Design review of a minibinder against the transcriptional regulator TtuA

Target, the HTH-type regulator TtuA from Alphaproteobacteria: MSRLPPLRLLTTFETVSRLGSMREAATRLNVTQPAVTQALKALEEHVGAPLIDRTTRPARLTEAGQQLARATRDGLDLIADTIEEIRISAGLEEQRLTVACTIGMATYWLMPRLTDFYARYPDVMVNVQVPPTDLPAISQGTDLVLRYGAGNWNDGETTKLFDETVCPVGRPALVERLLASGEGLAQAPLIHVRSTETRHWAGWSDYLTLRGLGKPGSAGQTFDNYVQAVQATLDTRGLMLGWYSITDGLVTDGSLVHWPEGALDLGTGYYATVNPNGAQKAAVKAFVRWLGDMRLALETP

Starting binder, 81 residues: SDFSIFARLFALFAKDGNLNFSFLYRILKKLATGDDSGERMLRRVVRRNSDMSEEEFEKLLKAVRRFAKRMFRRFFRRFRR

Here is the predicted structure of the unmutated complex.
């Protein structure tokens, strides 16, 4: 006798367990009620213990039945999920979309909006790729890149999504305390983000210089990426430089506030560049159309 | 906030910088619509990718379920137009 019973016995038991009725299970499985009863008895014989307590009305699972029902449900769900992943992965290249961007962009701008995209295009398999650099680029296996800059790349068709702005942000109570203290922004506890590119993203030193506010003090902390910096800022560890693509949602929902009169326009923006090697793919065309709809919404006052 | 939830979901679901968003979306939809397989799917991902305690998982599940319900309500409003 194999270690497992026939799968039919387990699926019959799971269905009875979920529906709470042998009659309903028989209907769902398109079999007779005696066939359901027989399957349950065969399963109990295989297990060597009762799984259903028939002394109650309605019948209930025994302790062993509850244990097996949980294990069976979890196992069947895993198998079903795996089959579905295989079907999605075996889909045509036309339905695959790989978007590259920084972790900050992925987390705070793209992923919140991707739920709308996927609701419209549920057959598209969406992969979000986050390379280890601050400057994602078109590469083999990437259909589209979202990146910050001046928009002067020539590796594919490029469309501006929005102008980027920078403004110090922090928890409301911290900003209020710092303003009330009268000490300057340079002396605040500043949260820095390490960059692998010297002049791509403005840092606190650049920002303070452009504002005529001196040099940053020594009270700050440095993090490897904007997700970590945002988390530290939410934990009231200091002020960070907020970028529209990273912090706008957090300011809108009241988790963070802008430093008053702190906004600075650096003449840069966020852009989408389509890899020319895959530009005709249905998934890419769908995403570009969706980005166009999003861009119009962002530009509407 | 919803953005904190996205950061946590990225940390749990991404593998080598790659996030299968279609898989994440399916879990979120199940959680929003009351399909109890959504909780089981999320639990498997969490157990595979973290050592989160059961208490921490229950807090996460509650937060993700609320987030998913808000997300799919806004989606329906946008399609009503």
């Amino acid at each position: 006798m194999s270690r497992l019973p026939p799968l039919r016995l387990l699926t019959t038991f799971e269905t009875v367990s979920r529906l709470g009725s042998m009659r309903e299970a028989a209907t769902r499985l398109n079999v007779t009620q005696p066939a359901v009863t027989q399957a349950l008895k065969a399963l109990e014989e295989h297990v060597g213990a009762p799984l259903i307590d028939r002394t109650t009305r309605p019948a209930r699972l025994t302790e062993a039945g509850q244990q097996l029902a949980r294990a069976t449900r979890d196992g069947l769900d895993l198998i079903a999920d795996t089959i579905e992943e295989i079907r999605i992965s075996a889909g045509l290249e036309e339905q695959r979309l790989t978007v590259a961007c920084t972790i900050g962009m992925a987390t705070y701008w793209l992923m919140p909006r991707l739920t709308d995209f996927y609701a419209r295009y549920p057959d598209v398999m969406v992969n979000v790729q986050v390379p280890p650099t601050d400057l994602p680029a078109i590469s083999q296996g990437t259909d589209l890149v979202l990146r910050y800059g001046a928009g002067n790349w020539n590796d594919g068709e490029t469309t501006k999504l929005f102008d980027e702005t920078v403004c110090p942000v922090g928890r409301p109570a911290l900003v209020e305390r710092l303003l009330a203290s009268g000490e300057g922004l340079a002396q605040a506890p500043l949260i820095h983000v390490r960059s692998t590119e010297t002049r791509h993203w403005a840092g606190w030193s650049d920002y303070l210089t452009l504002r005529g506010l001196g040099k940053p003090g020594s009270a700050g902390q440095t993090f490897d990426n904007y997700v970590q910096a945002v988390q530290a800022t939410l934990d009231t560890r200091g002020l960070m430089l907020g970028w529209y693509s990273i912090t706008d949602g957090l300011v809108t929902d009241g988790s963070l506030v802008h430093w008053p009169e702190g906004a600075l326009d650096l003449g840069t923006g966020y852009y989408a560049t389509v890899n020319p090697n895959g530009a005709q793919k249905a998934a890419v065309k769908a995403f570009v159309r969706w980005l166009g709809d999003m861009r119009l919404a962002l530009e509407t006052p | 906030s919803d953005f904190s939830i996205f950061a946590r979901l990225f940390a749990l679901f991404a593998k080598d910088g790659n996030l299968n968003f279609s898989f994440l979306y399916r879990i979120l939809k199940k959680l929003a619509t009351g399909d109890d397989s959504g909780e089981r799917m999320l639990r498997r991902v969490v157990r595979r990718n973290s050592d989160m305690s059961e208490e921490e998982f229950e807090k996460l599940l509650k937060a993700v379920r609320r987030f998913a319900k808000r997300m799919f309500r806004r989606f329906f409003r946008r399609f009503r137009r």

The site had three parts. A largely nonpolar surface around target Met111, Pro112, Leu114, Thr115 and Tyr118 held binder Phe3, Phe6, Phe21 and Tyr25. The target backbone from Val126 to Val130 hydrogen-bonded with that of binder Gly17, Leu19 and Phe21. An acidic target helix bearing Asp74, Asp77, Asp81 and Glu85 faced binder Arg26, Arg40 and Arg44.

All structures, and every gain, loss or neutral effect, were computed rather than measured. Each trial mutated the best binder so far, called the reference, and was compared with it.

Trial 1 was Ser22Thr + Met41Gln. In the binder's second helix, Ser22 had touched target Tyr118 and hydrogen-bonded to the Val126 backbone; in the third, Met41 had rested on target Asp81. Introduced into this binder, the pair was a predicted improvement and became the reference. Thr22 kept the backbone bond, added a hydrogen bond to target Tyr118 and reached Ile88 and Met125, while Gln41 hydrogen-bonded to target Asp81. The extra methyl may have improved packing, and an amide plausibly suited the acidic helix, but neither mutation was tested alone.

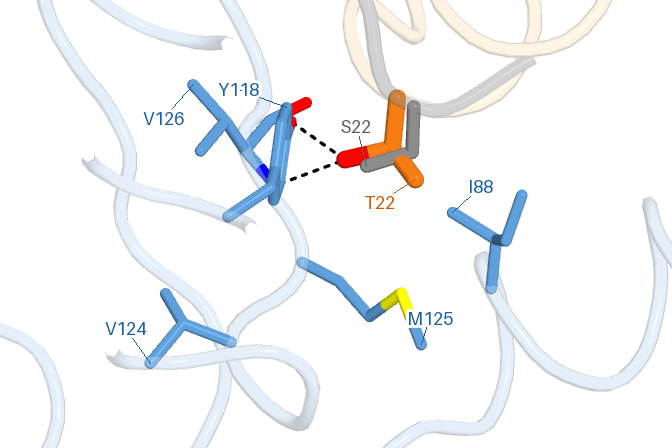
Ser22Thr, with the old side chain gray, the new one orange, and target residues including Ile88, Tyr118, Met125 and Val126 blue. Throughout, dashed lines are the polar contacts of just the one model drawn; the text goes by what most predictions agree on, which may be fewer bonds.

Trial 2 was Phe6Trp + Asn18Val. Phe6, in the first helix, had by then lain against target Ile103, Ala106, Thr107 and Met111; Asn18, on the binder's strand, had hydrogen-bonded to target Asn127 and Gln129. Predicted binding went up, and both mutations were carried forward. The binder shifted, placing Trp6 on target Met111, Pro112 and Thr115, Val18 on Asn127, and Phe3 back on Pro112, Gly249 and Leu250. The broader ring may have fitted this surface better, though its share could not be separated from the valine's.

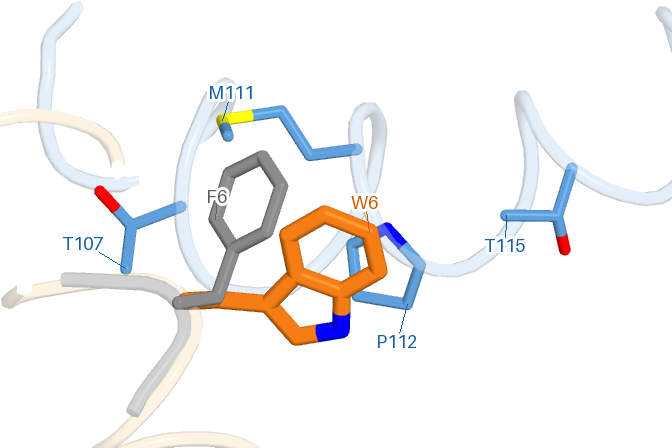
Phe6Trp near target Met111, Pro112 and Thr115, with the old binder laid onto the new pose.

Trial 3 was Phe23Tyr, in the second helix, where the ring had touched target Glu85. The mutation was expected to leave affinity intact, and the reference stood. Tyr23 also reached target Glu84 and Ile88, but binder Thr22 lost target Met125, possibly an even trade.

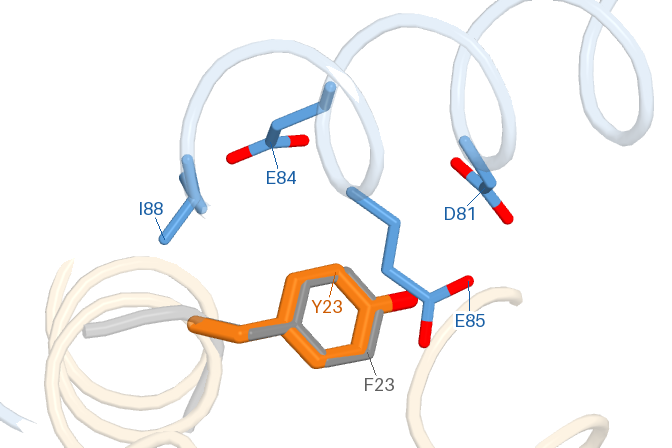
Phe23Tyr beside target Glu84, Glu85 and Ile88.

Trial 4 was Gly17Met + Phe23Leu. Gly17, in a loop, had shared a backbone hydrogen bond with target Val130, and Phe23 had touched target Glu85. Modelled binding was on par with the reference, so neither was kept. Met17 preserved the bond and lay along target Val130, Pro131 and Pro132, while Leu23 still met Glu85. Binder Gln41 lost its hydrogen bond to target Asp81, perhaps offsetting the added packing.

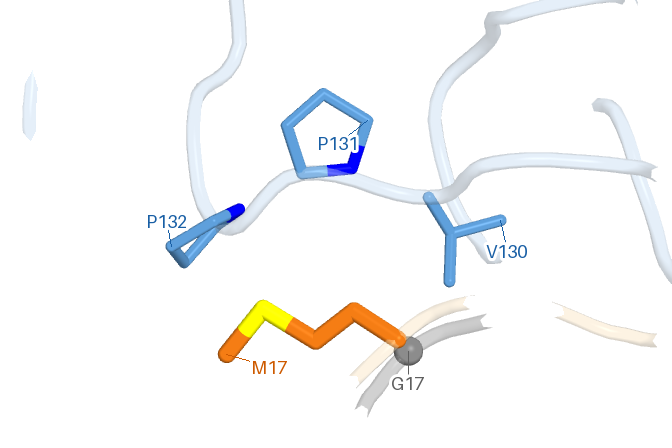
Gly17Met beside target Val130, Pro131 and Pro132.

Trial 5 was Phe79Tyr, in the binder's tail, which had leaned on target Ala119. Afterward, the binder was predicted to bind as before, and the reference was retained. Tyr79 made no lasting target contact, suggesting that the original one mattered little.

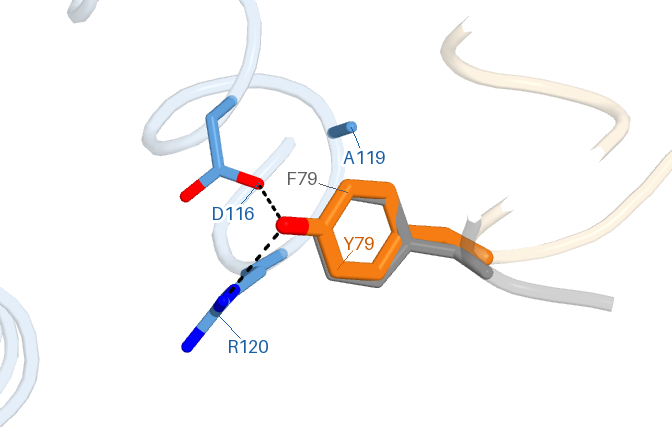
Phe79Tyr with target Asp116, Ala119 and Arg120.

Trial 6 was Ser4Asn + Phe21Leu. Ser4, in the first helix, had grazed target Gln231 and Leu234; Phe21, in the second, had sat among target Met111, Leu114, Tyr118 and Val126. What the pair produced was far weaker predicted binding, and it was dropped. Asn4 hydrogen-bonded to target Gln231. Leu21 reached target Leu110 and Val128 but left Tyr118, and binder Phe3 and Trp6 lost target Pro112 and Thr115, respectively. Removing the ring may have unsettled the neighboring packing, although Asn4 could also have contributed.

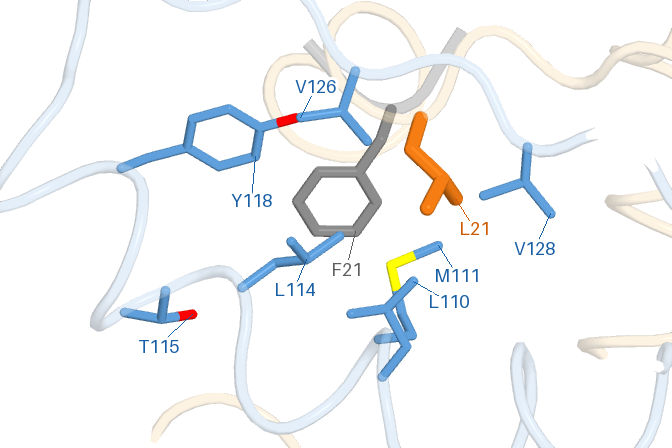
Phe21Leu among target Leu110, Met111, Leu114, Tyr118, Val126 and Val128.

Trial 7 was Phe75Tyr, in the fourth helix, where the ring had rested on target Ala119. In this binder it was a neutral change for computed binding and was not adopted. Tyr75 only brushed target Thr115 and Asp116, so the position seemed peripheral.

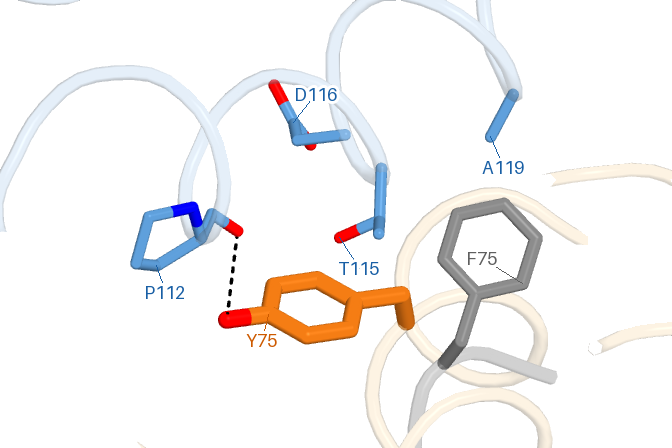
Phe75Tyr near target Thr115, Asp116 and Ala119.

Trial 8 was Phe21Trp + Phe75Tyr. Phe21 had occupied the pocket between target Met111, Leu114, Tyr118 and Val126, and Phe75 had touched target Ala119. Predicted binding stayed put, as did the reference. Trp21 kept those pocket contacts and added target Thr115, while Tyr75 found no steady partner. Since Phe75Tyr alone had been neutral, the pocket apparently accepted a larger ring without rewarding it.

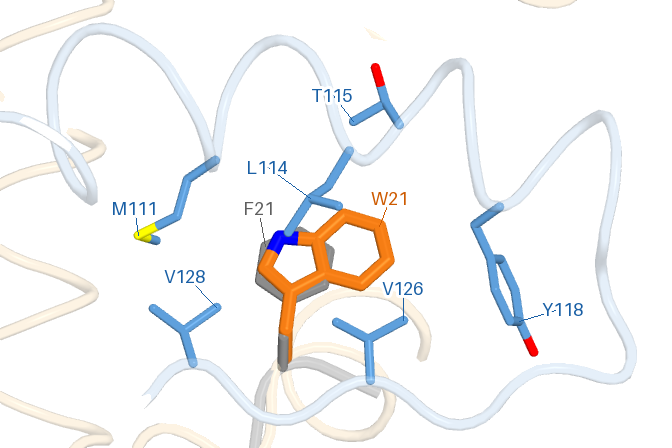
Phe21Trp among target Met111, Leu114, Thr115, Tyr118 and Val126.

Trial 9 was Phe21Tyr + Arg26Gln. Phe21 had filled the same pocket; Arg26, farther along the helix, had formed a salt bridge with target Glu84 and lain against Ile88. The pair was expected to leave affinity about unchanged and was not kept. Tyr21 stayed in the pocket and hydrogen-bonded to the target Met111 backbone, whereas Gln26 scarcely reached Glu84 and Ile88. The salt bridge may have been dispensable, or the new bond may have compensated.

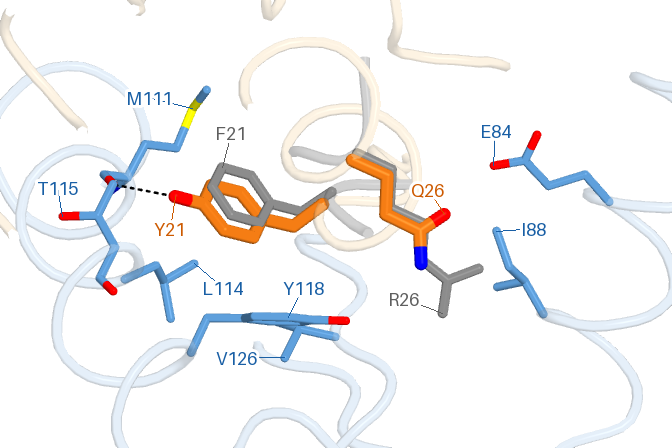
Phe21Tyr + Arg26Gln with target Glu84, Ile88, Met111, Leu114 and Val126.

Trial 10 was Phe21Asn + Arg40Ile. Phe21 had sat in its pocket, while Arg40, in the third helix, had paired with target Asp77 beside the like-charged Arg73. Modelled binding was far worse than that of the reference, which stayed in place. Asn21 hydrogen-bonded to target Tyr118 but left Met111 and Leu114, and Ile40 touched Asp77 without a salt bridge. Binder Phe3 and Trp6 again lost target Pro112 and Thr115. A small amide probably suited the nonpolar pocket poorly, though the lost charge may also have mattered.

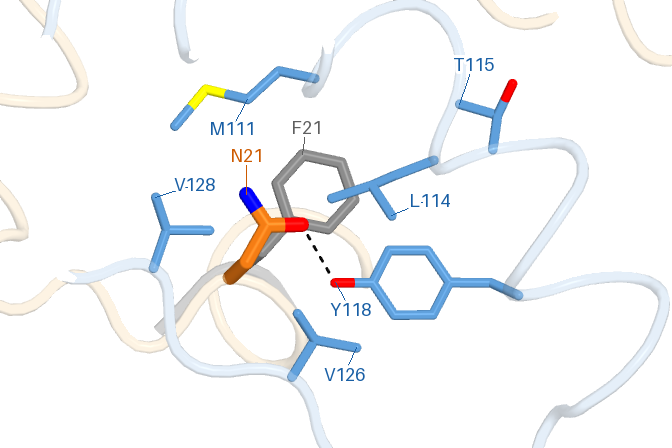
Phe21Asn among target Met111, Leu114, Tyr118, Val126 and Val128.

Trial 11 was Asn20His, at a strand position that had only skimmed target Ile88, Val126 and Asn127. After this mutation, the binder was predicted to bind much as before, and the reference held. His20 hydrogen-bonded to target Asn127, perhaps merely replacing a bond to water.

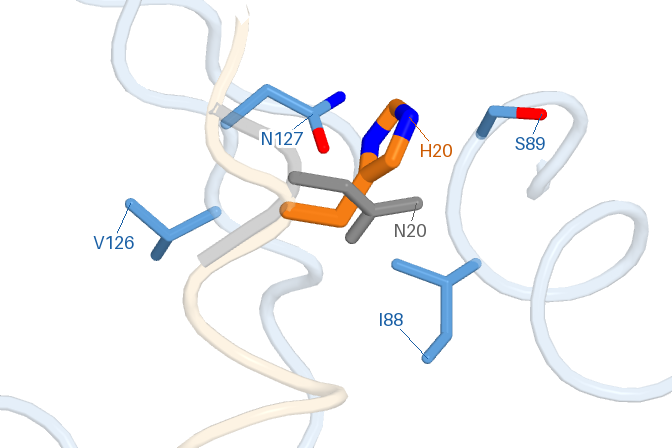
Asn20His near target Ile88, Val126 and Asn127.

Trial 12 was Arg26Trp, replacing the side chain that had paired with target Glu84 and touched Ile88. It produced far weaker computed binding and was discarded. Trp26 hardly met target Ile88, the binder shifted, and Phe3, Trp6 and Thr22 lost target Pro112, Thr115 and Met125, respectively. Because glutamine had been tolerated here alongside Phe21Tyr, the bulky ring was a likelier cause than the missing charge.

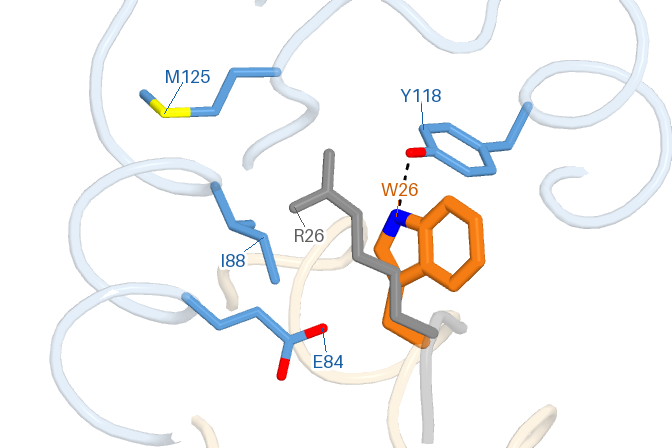
Arg26Trp with target Glu84, Ile88, Tyr118 and Met125.

Trial 13 was Tyr25Met, in the second helix, where the ring had lain on target Thr115 and Tyr118. Introduced alone, it was a predicted improvement for binding and gave the new reference. Met25 touched the same residues. Binder Phe21 exchanged target Tyr118 for Thr115, and Thr22 traded its hydrogen bond to Tyr118 for one to the Val124 backbone. The flexible methionine may have let its neighbors settle more favorably.

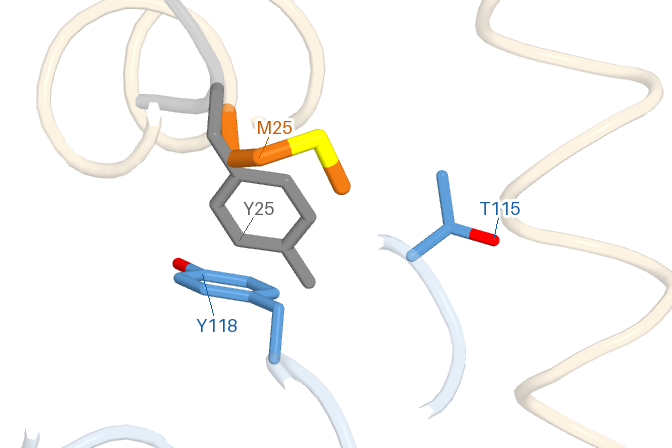
Tyr25Met against target Thr115 and Tyr118.

Trial 14 was Phe23Tyr on this new reference, where Phe23 had touched target Glu85 and Ile88. Predicted binding held steady, and the mutation was left out. Tyr23 met the same residues, so its hydroxyl apparently added little.

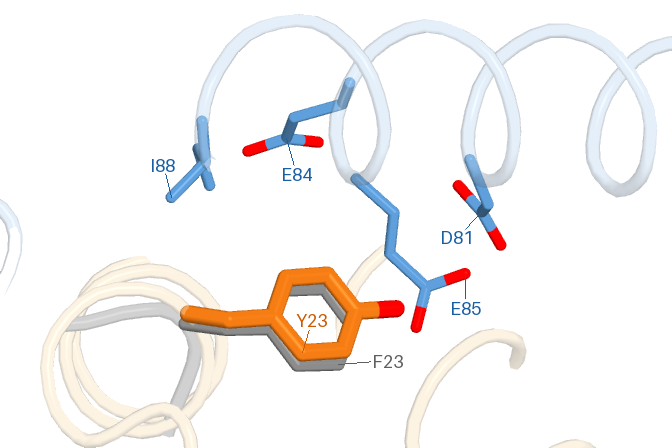
Phe23Tyr with target Asp81, Glu84, Glu85 and Ile88.

The best design came from trial 13 and carried Phe6Trp + Asn18Val + Ser22Thr + Tyr25Met + Met41Gln. It was predicted to bind far better than the start, with a confidently modelled interface.

Final binder: SDFSIWARLFALFAKDGVLNFTFLMRILKKLATGDDSGERQLRRVVRRNSDMSEEEFEKLLKAVRRFAKRMFRRFFRRFRR

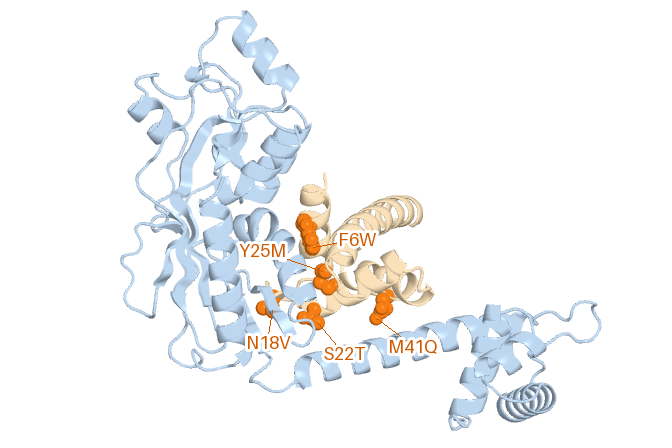
The final complex, with the target pale blue, the binder pale orange and side chains that differ from the start as orange spheres.

Overall, the predictions favored a nonpolar binder face of Phe3, Trp6, Phe10, Leu19, Phe21 and Met25 over the surface around target Met111 and Thr115, held in register by backbone bonds from binder positions 17, 19 and 21. Position 21 appeared to need an aromatic ring, although it was never mutated alone. Methionine at 25 was the only isolated gain; Thr22 with Gln41, and Trp6 with Val18, were favored as pairs. Binder Arg40, Arg44 and Arg48 complemented target Asp77, Asp81 and Glu85, while substitutions at binder positions 17, 20, 23, 75 and 79 brought no evident benefit. The predictions argued against tryptophan at 26 and, less certainly, against leucine or asparagine at 21 and their accompanying mutations, Ser4Asn and Arg40Ile. Every large predicted loss also took binder Phe3 off target Pro112 and Trp6 off Thr115, making those contacts worth watching after any mutation.